Researcher: Which surface of the target does the binder cover?

Modeller: The target is a four helix bundle protein from Chitinophagaceae, possibly one domain of it. The binder, a nanobody, covers its N-terminal segment and the neighbouring helix faces. Structures and outcomes here are all computed, with nothing measured.

Researcher: The target sequence is MATITKFEELEIWQMAREQAKDIFWLTQNGSFTKDFELKDQINRSAGSVMDNIAEGFDRHTAKDFSHFLAISKGSNAELRSQLYRAFDRQHIDEAILTSRLSTSETIGNKTMAFIKYLYQSQFKTKPLSAKE

The starting nanobody, our first parent, is QVKLQQSGGGLVQPGGSLRLSCAASESVSGVLDVGWYRQAPGNQRELVATIGLLGSIVYADSVKGRFTISRDNAKNTVYLQMNNLEPGDTAVYYCNLKTFYGGSGFQNYWGQGTQVTVSS

In silico complex, binder last:
């Protein structure tokens, strides 16, 4: 039975990748194209969600992975805040706002559940990785 | 729904060996770890060995050097080779598959259990 060995196999990373892709394309349309500061911020936050999942996974310990997942959750919260700013500036409509917030909430909830799993795994025994 | 079918086990003298097998009915997405737990009467189920993320292997202190976990991914099967068995190893052994995927989030799948008895 094959276990997850690449961060690309993690559902939370796959969802974050799709969100980052969708955010990028939103910033390429209409009035959003001219809001350079918000466009840059929201793309950085969306990228940081997926990138911190990837970095945490490749650190090879539950402790480090949990740490980077917590950073990813923080970036996800920034992304949600920026989506409201994009809506208030009329760069996106309410349907797009609701859809992107729903995706962000699902990513956040699954990420928290994964953090809890990693904490629980520490109580069984310590993982024996190559450098631990 | 995936099912875990265990085989192996039985009665063995101290110092003997047994090999447990656990086959999944199908391939599974989002597998976090796969492994073996055991439960003696009146005790809680305890970890024996797991293969987790990145193929990392963890053993309970009581079985290190005597037990070896392995897998055949083509057969969707995990194994526990148990050498130099002791009476304290007597328990029902369960294979376990932990997954995180889809709407249901975390899932644990358990095999049916197999009795291992070590007695002179």
């Amino acid at each position: 039975m094959a276990t997850i060995t690449k961060f690309e196999e993690l559902e939370i990373w796959q969802m974050a990748r799709e969100q980052a892709k969708d955010i990028f394309w939103l910033t390429q349309n209409g009035s959003f194209t001219k809001d350079f500061e918000l466009k840059d911020q929201i793309n950085r936050s969306a990228g940081s969600v997926m990138d911190n999942i990837a970095e945490g996974f490749d650190r090879h310990t539950a402790k480090d992975f949990s740490h980077f997942l917590a950073i990813s959750k923080g970036s996800n919260a920034e992304l949600r805040s920026q989506l409201y700013r994009a809506f208030d500036r009329q760069h996106i409509d309410e349907a797009i706002l609701t859809s992107r917030l729903s995706t962000s909430e699902t990513i956040g909830n699954k990420t928290m559940a994964f953090i809890k799993y990693l904490y629980q795994s520490q109580f069984k025994t310590k993982p024996l990785s190559a450098k631990e | 729904q995936v099912k875990l079918q265990q085989s192996g086990g039985g009665l063995v003298q101290p110092g003997g060996s047994l090999r447990l097998s656990c086959a999944a009915s199908e391939s599974v997405s989002g597998v976090l770890d796969v492994g073996w737990y055991r439960q003696a009467p009146g005790n809680q189920r305890e970890l024996v060995a797991t293969i987790g993320l990145l193929g990392s292997i963890v053993y309970a202190d009581s079985v290190k050097g005597r037990f070896t976990i392995s897998r055949d991914n083509a057969k969707n099967t995990v194994y526990l080779q148990m050498n130099n068995l002791e009476p304290g190893d007597t328990a029902v052994y369960y294979c376990n598959l932990k997954t995180f995927y889809g709407g249901s989030g975390f899932q644990n799948y358990w095999g049916q259990g197999t009795q291992v008895t070590v007695s002179s």

Numbering is sequential along each chain, without an antibody scheme. What does D33L in CDR1 do?

Modeller: The modelled interface deteriorates sharply. The binder's Asp33 hydrogen-bonds to target Tyr117, and the mutant has no reliable placement. A bulkier, nonpolar side chain may fit poorly beside that hydroxyl.

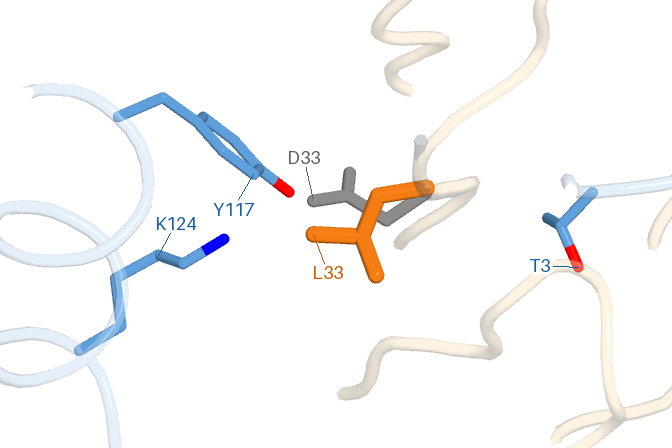
D33L laid onto the parent's pose near Thr3, Tyr117 and Lys124, with the old side chain gray, the new one orange and target residues blue. Dashes in these pictures mark polar contacts in a single prediction; the description keeps to bonds found in a majority of the models.

Researcher: And L53N/Y59F/G102A, which reaches into CDR2 and CDR3?

Modeller: It scores far below the parent, and its pose is uncertain. Leu53 lies against target Ile4, Phe57 and Phe65, Tyr59 grazes target Thr125, and the Gly102 backbone hydrogen-bonds to target Glu11 and Lys110. Polar asparagine may be unsuited to that hydrophobic patch, but no mutation is isolated.

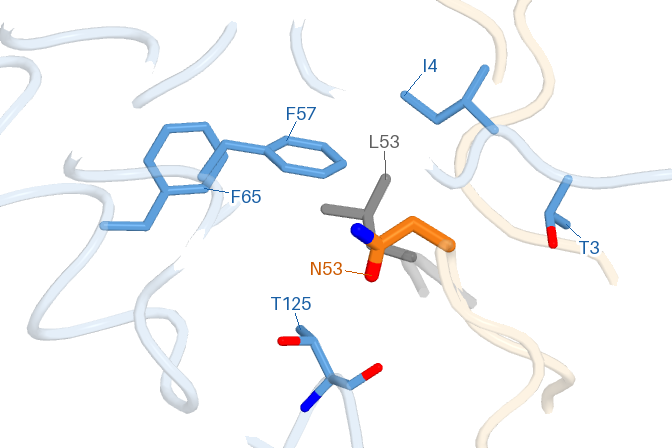
L53N with target Ile4, Phe57 and Phe65.

Researcher: What about D33N/F100L/Y101S?

Modeller: This is expected to be a weaker binder, with no trustworthy pose. In the parent's CDR3, Phe100 rests against target Lys110, Ala113 and Phe114, and Tyr101 against Glu11. Removing both rings could cost packing, though neutralizing Asp33 may also matter.

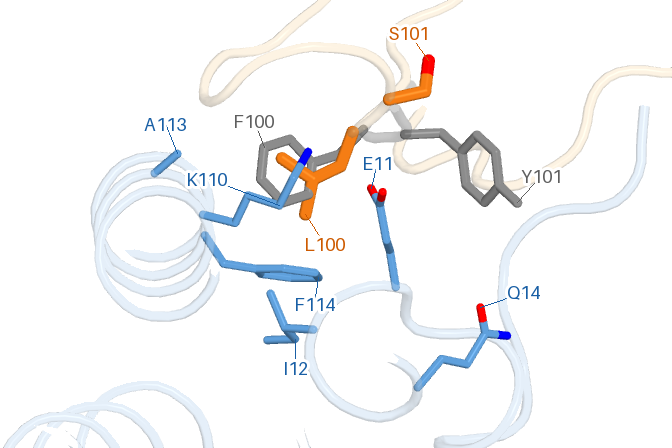
F100L and Y101S near target Glu11, Lys110, Ala113 and Phe114.

Researcher: How does L54S in CDR2 fare?

Modeller: It is predicted to destabilize the complex severely, leaving the placement unresolved. Leu54 forms a backbone-to-backbone hydrogen bond with target Ile4 and touches Thr5, Phe57 and His60. Serine could keep that bond, so its short reach is the likelier problem.

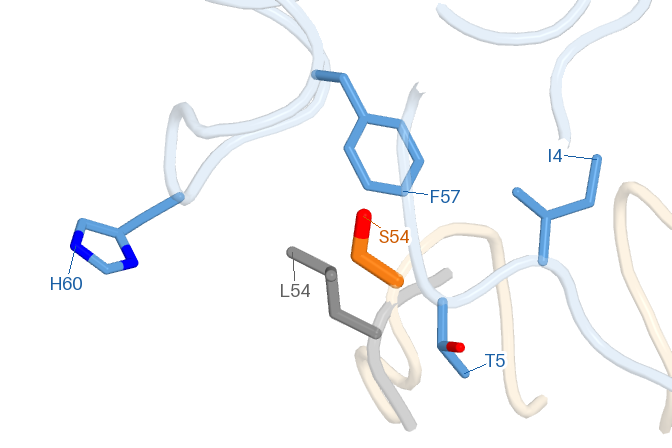
L54S with target Ile4, Thr5, Phe57 and His60.

Researcher: Suppose the mutation is F100Y.

Modeller: The mutant scores below the parent. Tyr100 keeps target Lys110 and Phe114, trades Ala113 for Glu11 and Ile12, and hydrogen-bonds to the Lys110 backbone. However, Gly102 loses its bond to target Glu11, and Leu54 leaves target His60. Accommodating the hydroxyl may cost more than its bond repays.

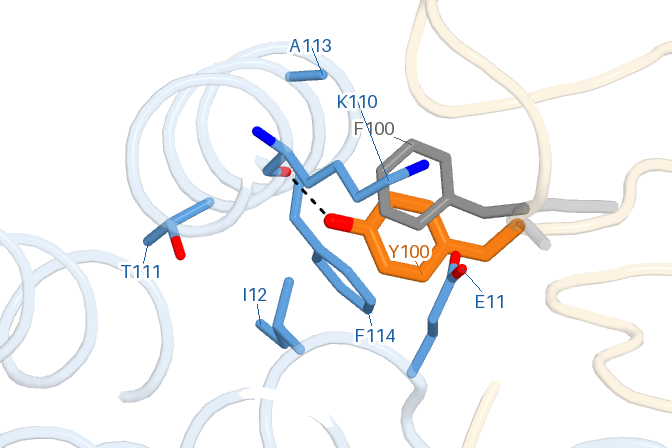
F100Y among target Glu11, Ile12, Lys110, Ala113 and Phe114.

Researcher: What happens with D33Y?

Modeller: The modelled interface deteriorates badly, and no dependable pose emerges. Tyrosine can hydrogen-bond, but its ring is much larger than the aspartate that meets target Tyr117. Together with the leucine mutant, this suggests limited room.

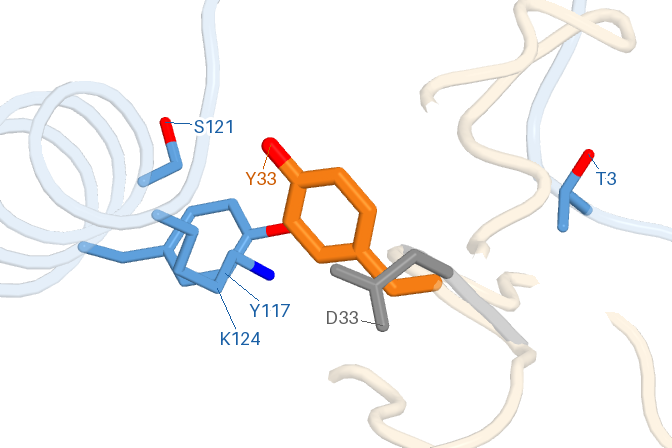
D33Y laid onto the parent's pose near target Tyr117, Ser121 and Lys124.

Researcher: And L53I?

Modeller: It scores about level with the parent, which stays. Ile53 keeps target Phe65 but loses Ile4 and Phe57, while the Gly103 backbone gains a hydrogen bond to target Lys110. These changes may offset each other.

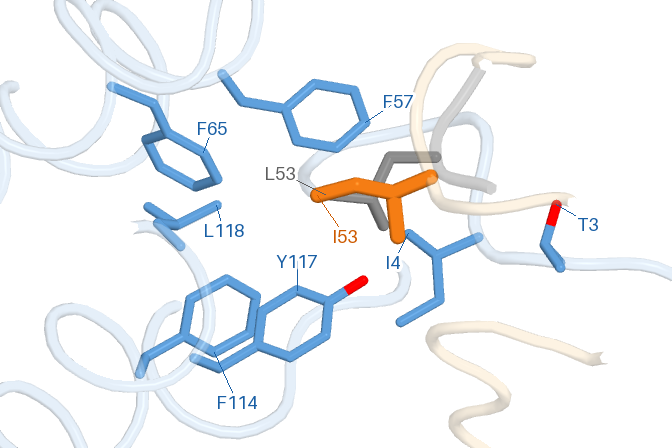
L53I with target Ile4, Phe57 and Phe65.

Researcher: What comes of D33N/G52R/G102P?

Modeller: A much weaker binder is expected, and its position is unclear. The parent's Gly52 hydrogen-bonds through its backbone to target Thr3, as Gly102 does to Glu11 and Lys110. Arginine adds bulk, proline constrains the backbone and lacks an amide hydrogen, and asparagine removes a charge. Any could contribute.

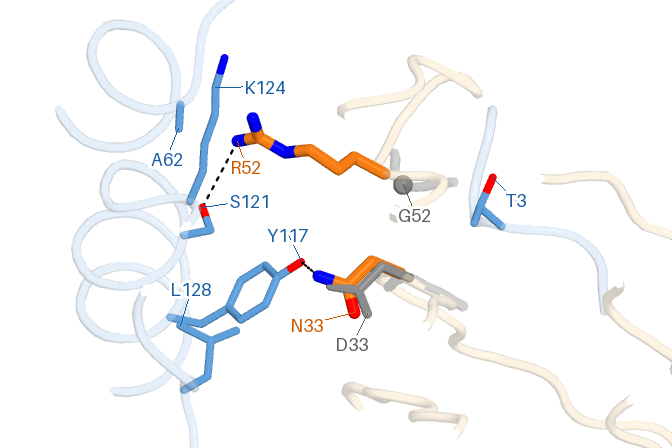
G52R and D33N near target Thr3, Tyr117 and Lys124.

Researcher: How about L53M?

Modeller: The modelled interface improves greatly, and this mutant becomes the parent. Met53 retains target Ile4 and exchanges Phe57 and Phe65 for Phe114 and Leu128. Its flexible, unbranched chain plausibly reaches hydrophobic surface that leucine and isoleucine miss.

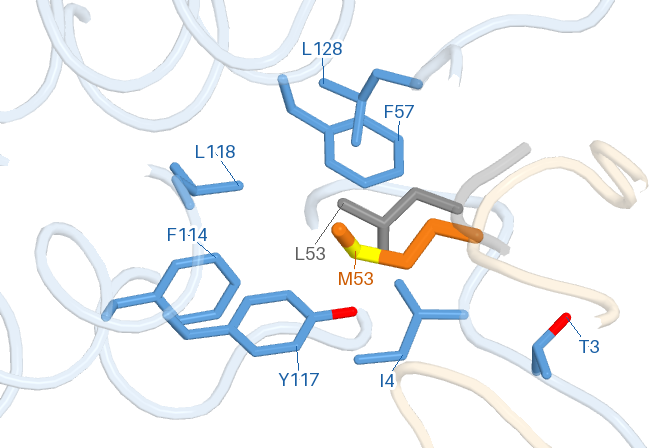
L53M among target Ile4, Phe57, Phe114 and Leu128.

Researcher: On that parent, what does L32Y/S56T/F100L do?

Modeller: It is predicted to destabilize the complex heavily, with no credible pose. Leu32 in CDR1 nestles against target Phe114 and Tyr117, Ser56 in CDR2 touches Pro127, and Phe100 also meets Phe114. Enlarging one partner of Phe114 while shrinking another might spoil the fit, though the effects cannot be separated.

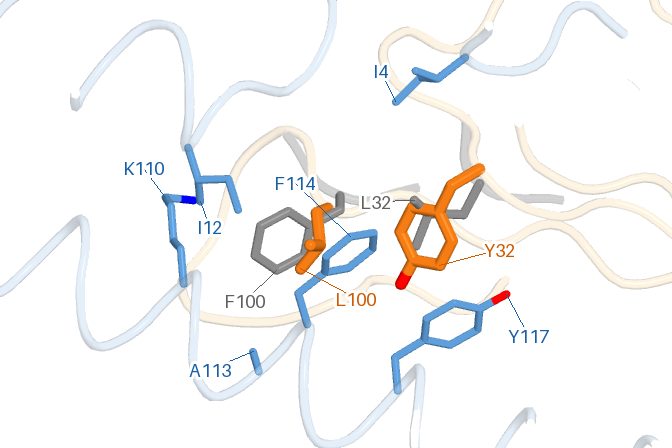
F100L and L32Y near target Lys110, Ala113, Phe114 and Tyr117.

Researcher: And L54K?

Modeller: This mutant scores above the parent and replaces it. Lys54 preserves the backbone bond to target Ile4 and the contacts with Thr5 and Phe57, and adds hydrogen bonds to the Phe57 and Arg59 backbones. It and Met53 both lose target Leu128. Unlike serine, lysine seems long enough to pack like leucine while offering an amine to backbone carbonyls.

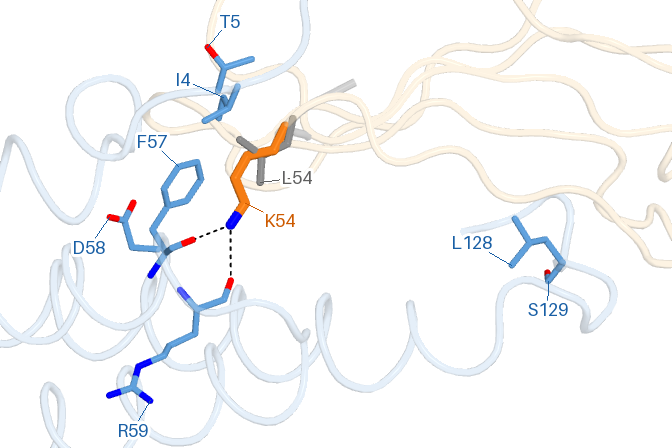
L54K with target Ile4, Thr5, Phe57 and Arg59.

Researcher: What does V31I in CDR1 bring?

Modeller: The modelled interface is essentially unchanged, so the parent stays. Ile31 keeps valine's contact with target Thr3 and backbone bond to Ile4, and also reaches Met1 and Ala2. Met53 loses target Ile4, perhaps cancelling the gain.

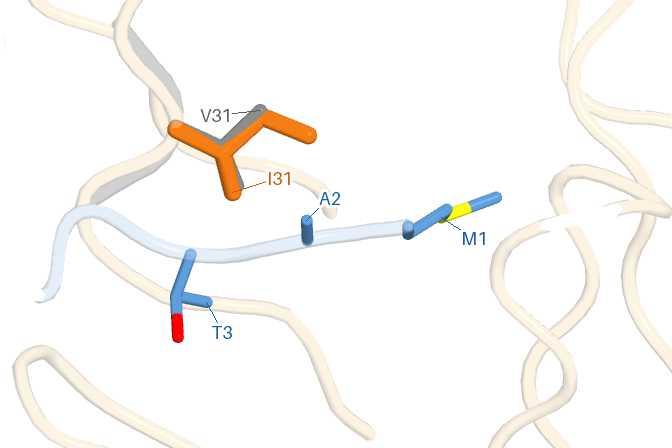
V31I beside target Met1, Ala2 and Thr3.

Researcher: What about G52T?

Modeller: A weaker binder is expected. The backbone bond to target Thr3 survives, but Met53 loses target Ile4, Lys54 loses Thr5 and Phe100 loses Ala113. Lys98 gains contact with target Tyr117, and Gly103 a bond to Lys110. The threonine side chain adds no contact and may shift CDR2.

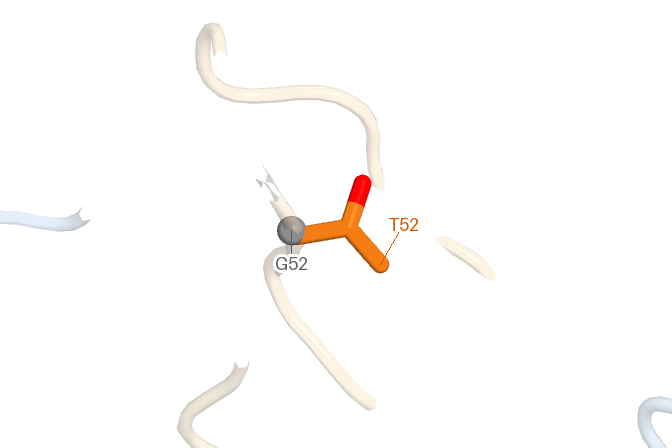
G52T, with no target residue near enough to be drawn.

Researcher: How does L32Y/D33G/K54R compare?

Modeller: It scores well below the parent by a wide margin and cannot be placed with confidence. Glycine removes Asp33's bond to target Tyr117 and the salt bridge it makes with Lys124 in this parent. Tyrosine could crowd Leu32's site, and arginine may not reproduce Lys54's bonds. The cause remains open.

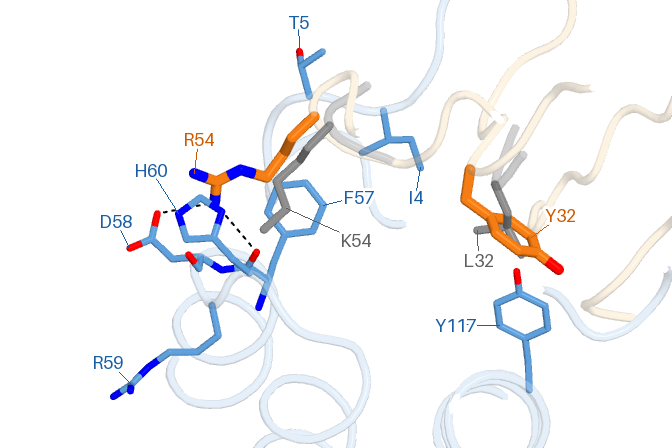
K54R and L32Y near target Phe57, Arg59 and Tyr117.

Researcher: And G52Y/K54Y/G102R?

Modeller: The modelled interface deteriorates steeply. Tyr52 touches target Ser121 instead of bonding to Thr3. Tyr54 keeps the bond to the target's Phe57 backbone, loses those to Ile4 and Arg59, and lies against His60, Thr61 and Ala62. Arg102 bonds to target Gln14 instead of Glu11 and Lys110, and Val34 leaves target Met1. Together, the larger residues appear to displace the binder from its backbone anchors.

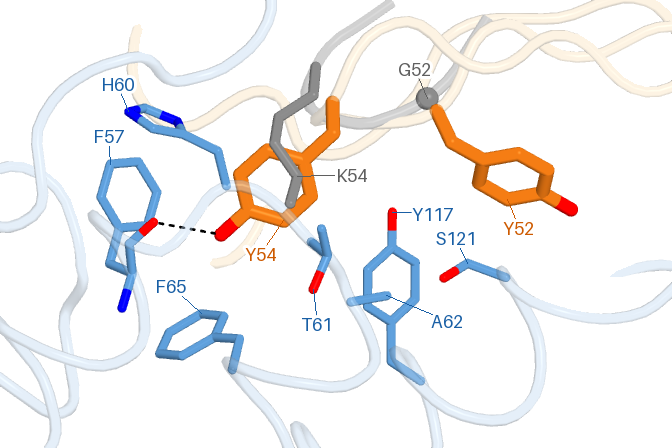
K54Y and G52Y near target Phe57, His60 and Ser121, with the old binder laid onto the new pose.

Researcher: What does V31I/D33S/F106V do?

Modeller: It is predicted to stabilize the complex and becomes the parent. Ile31 again reaches target Met1 and Ala2. Ser33 gives up aspartate's hydrogen bond and salt bridge, only brushing target Thr3 and Tyr117. Val106 in CDR3 keeps target Tyr117 but loses Ala113 and Phe114. Phe100 gains target Ile12 and Gly103 bonds to Lys110, while Ala24, Met53 and Lys54 lose target Met1, Ile4 and Thr5, respectively. The contacts do not readily explain the gain, and no single mutation can be credited, but Asp33's bonds appear dispensable here.

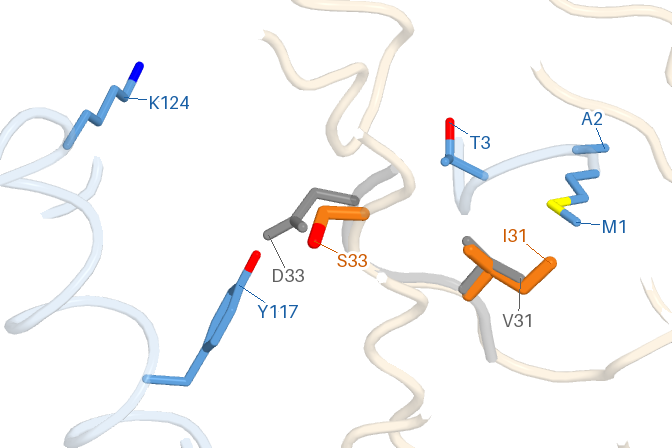
V31I and D33S near target Met1, Ala2, Thr3, Tyr117 and Lys124.

Researcher: Which design is best overall?

Modeller: The one carrying V31I/D33S/L53M/L54K/F106V, which scores far above the start and has a confidently predicted interface. Its sequence is QVKLQQSGGGLVQPGGSLRLSCAASESVSGILSVGWYRQAPGNQRELVATIGMKGSIVYADSVKGRFTISRDNAKNTVYLQMNNLEPGDTAVYYCNLKTFYGGSGVQNYWGQGTQVTVSS

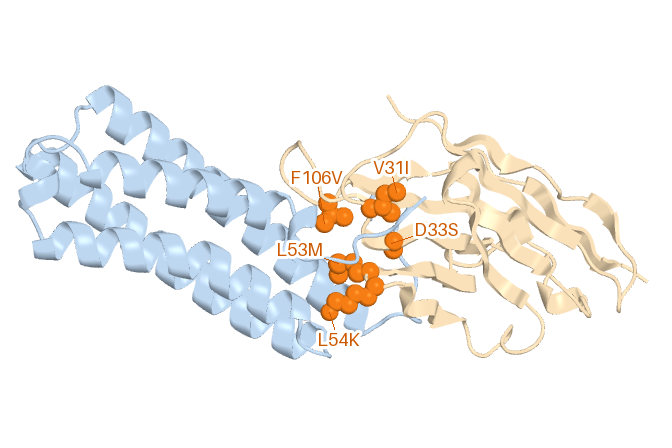
The final complex, with the target pale blue, the binder pale orange and side chains that differ from the start as orange spheres.

Researcher: What does this target want from a binder?

Modeller: The predictions favor gripping the target's Met1 to Ile4 through backbone hydrogen bonds from binder positions 31, 52 and 54, supported by framework Arg71 and Asn73. Valine or isoleucine suits 31. Around target Phe114 they favor hydrophobic side chains: flexible methionine at 53, with Leu32 and Phe100 retained. Position 54 does best with lysine, whose long chain and amine reach the target's Phe57 and Arg59. The backbones of Gly102 and Gly103 hold the region around target Glu11 and Lys110.

They argue against bulk at 33, where aspartate and serine are accommodated, and against serine at 54, threonine for Gly52 or tyrosine for Phe100. Replacing Leu32 or Gly102 also looks risky, though that evidence comes only from combined mutations.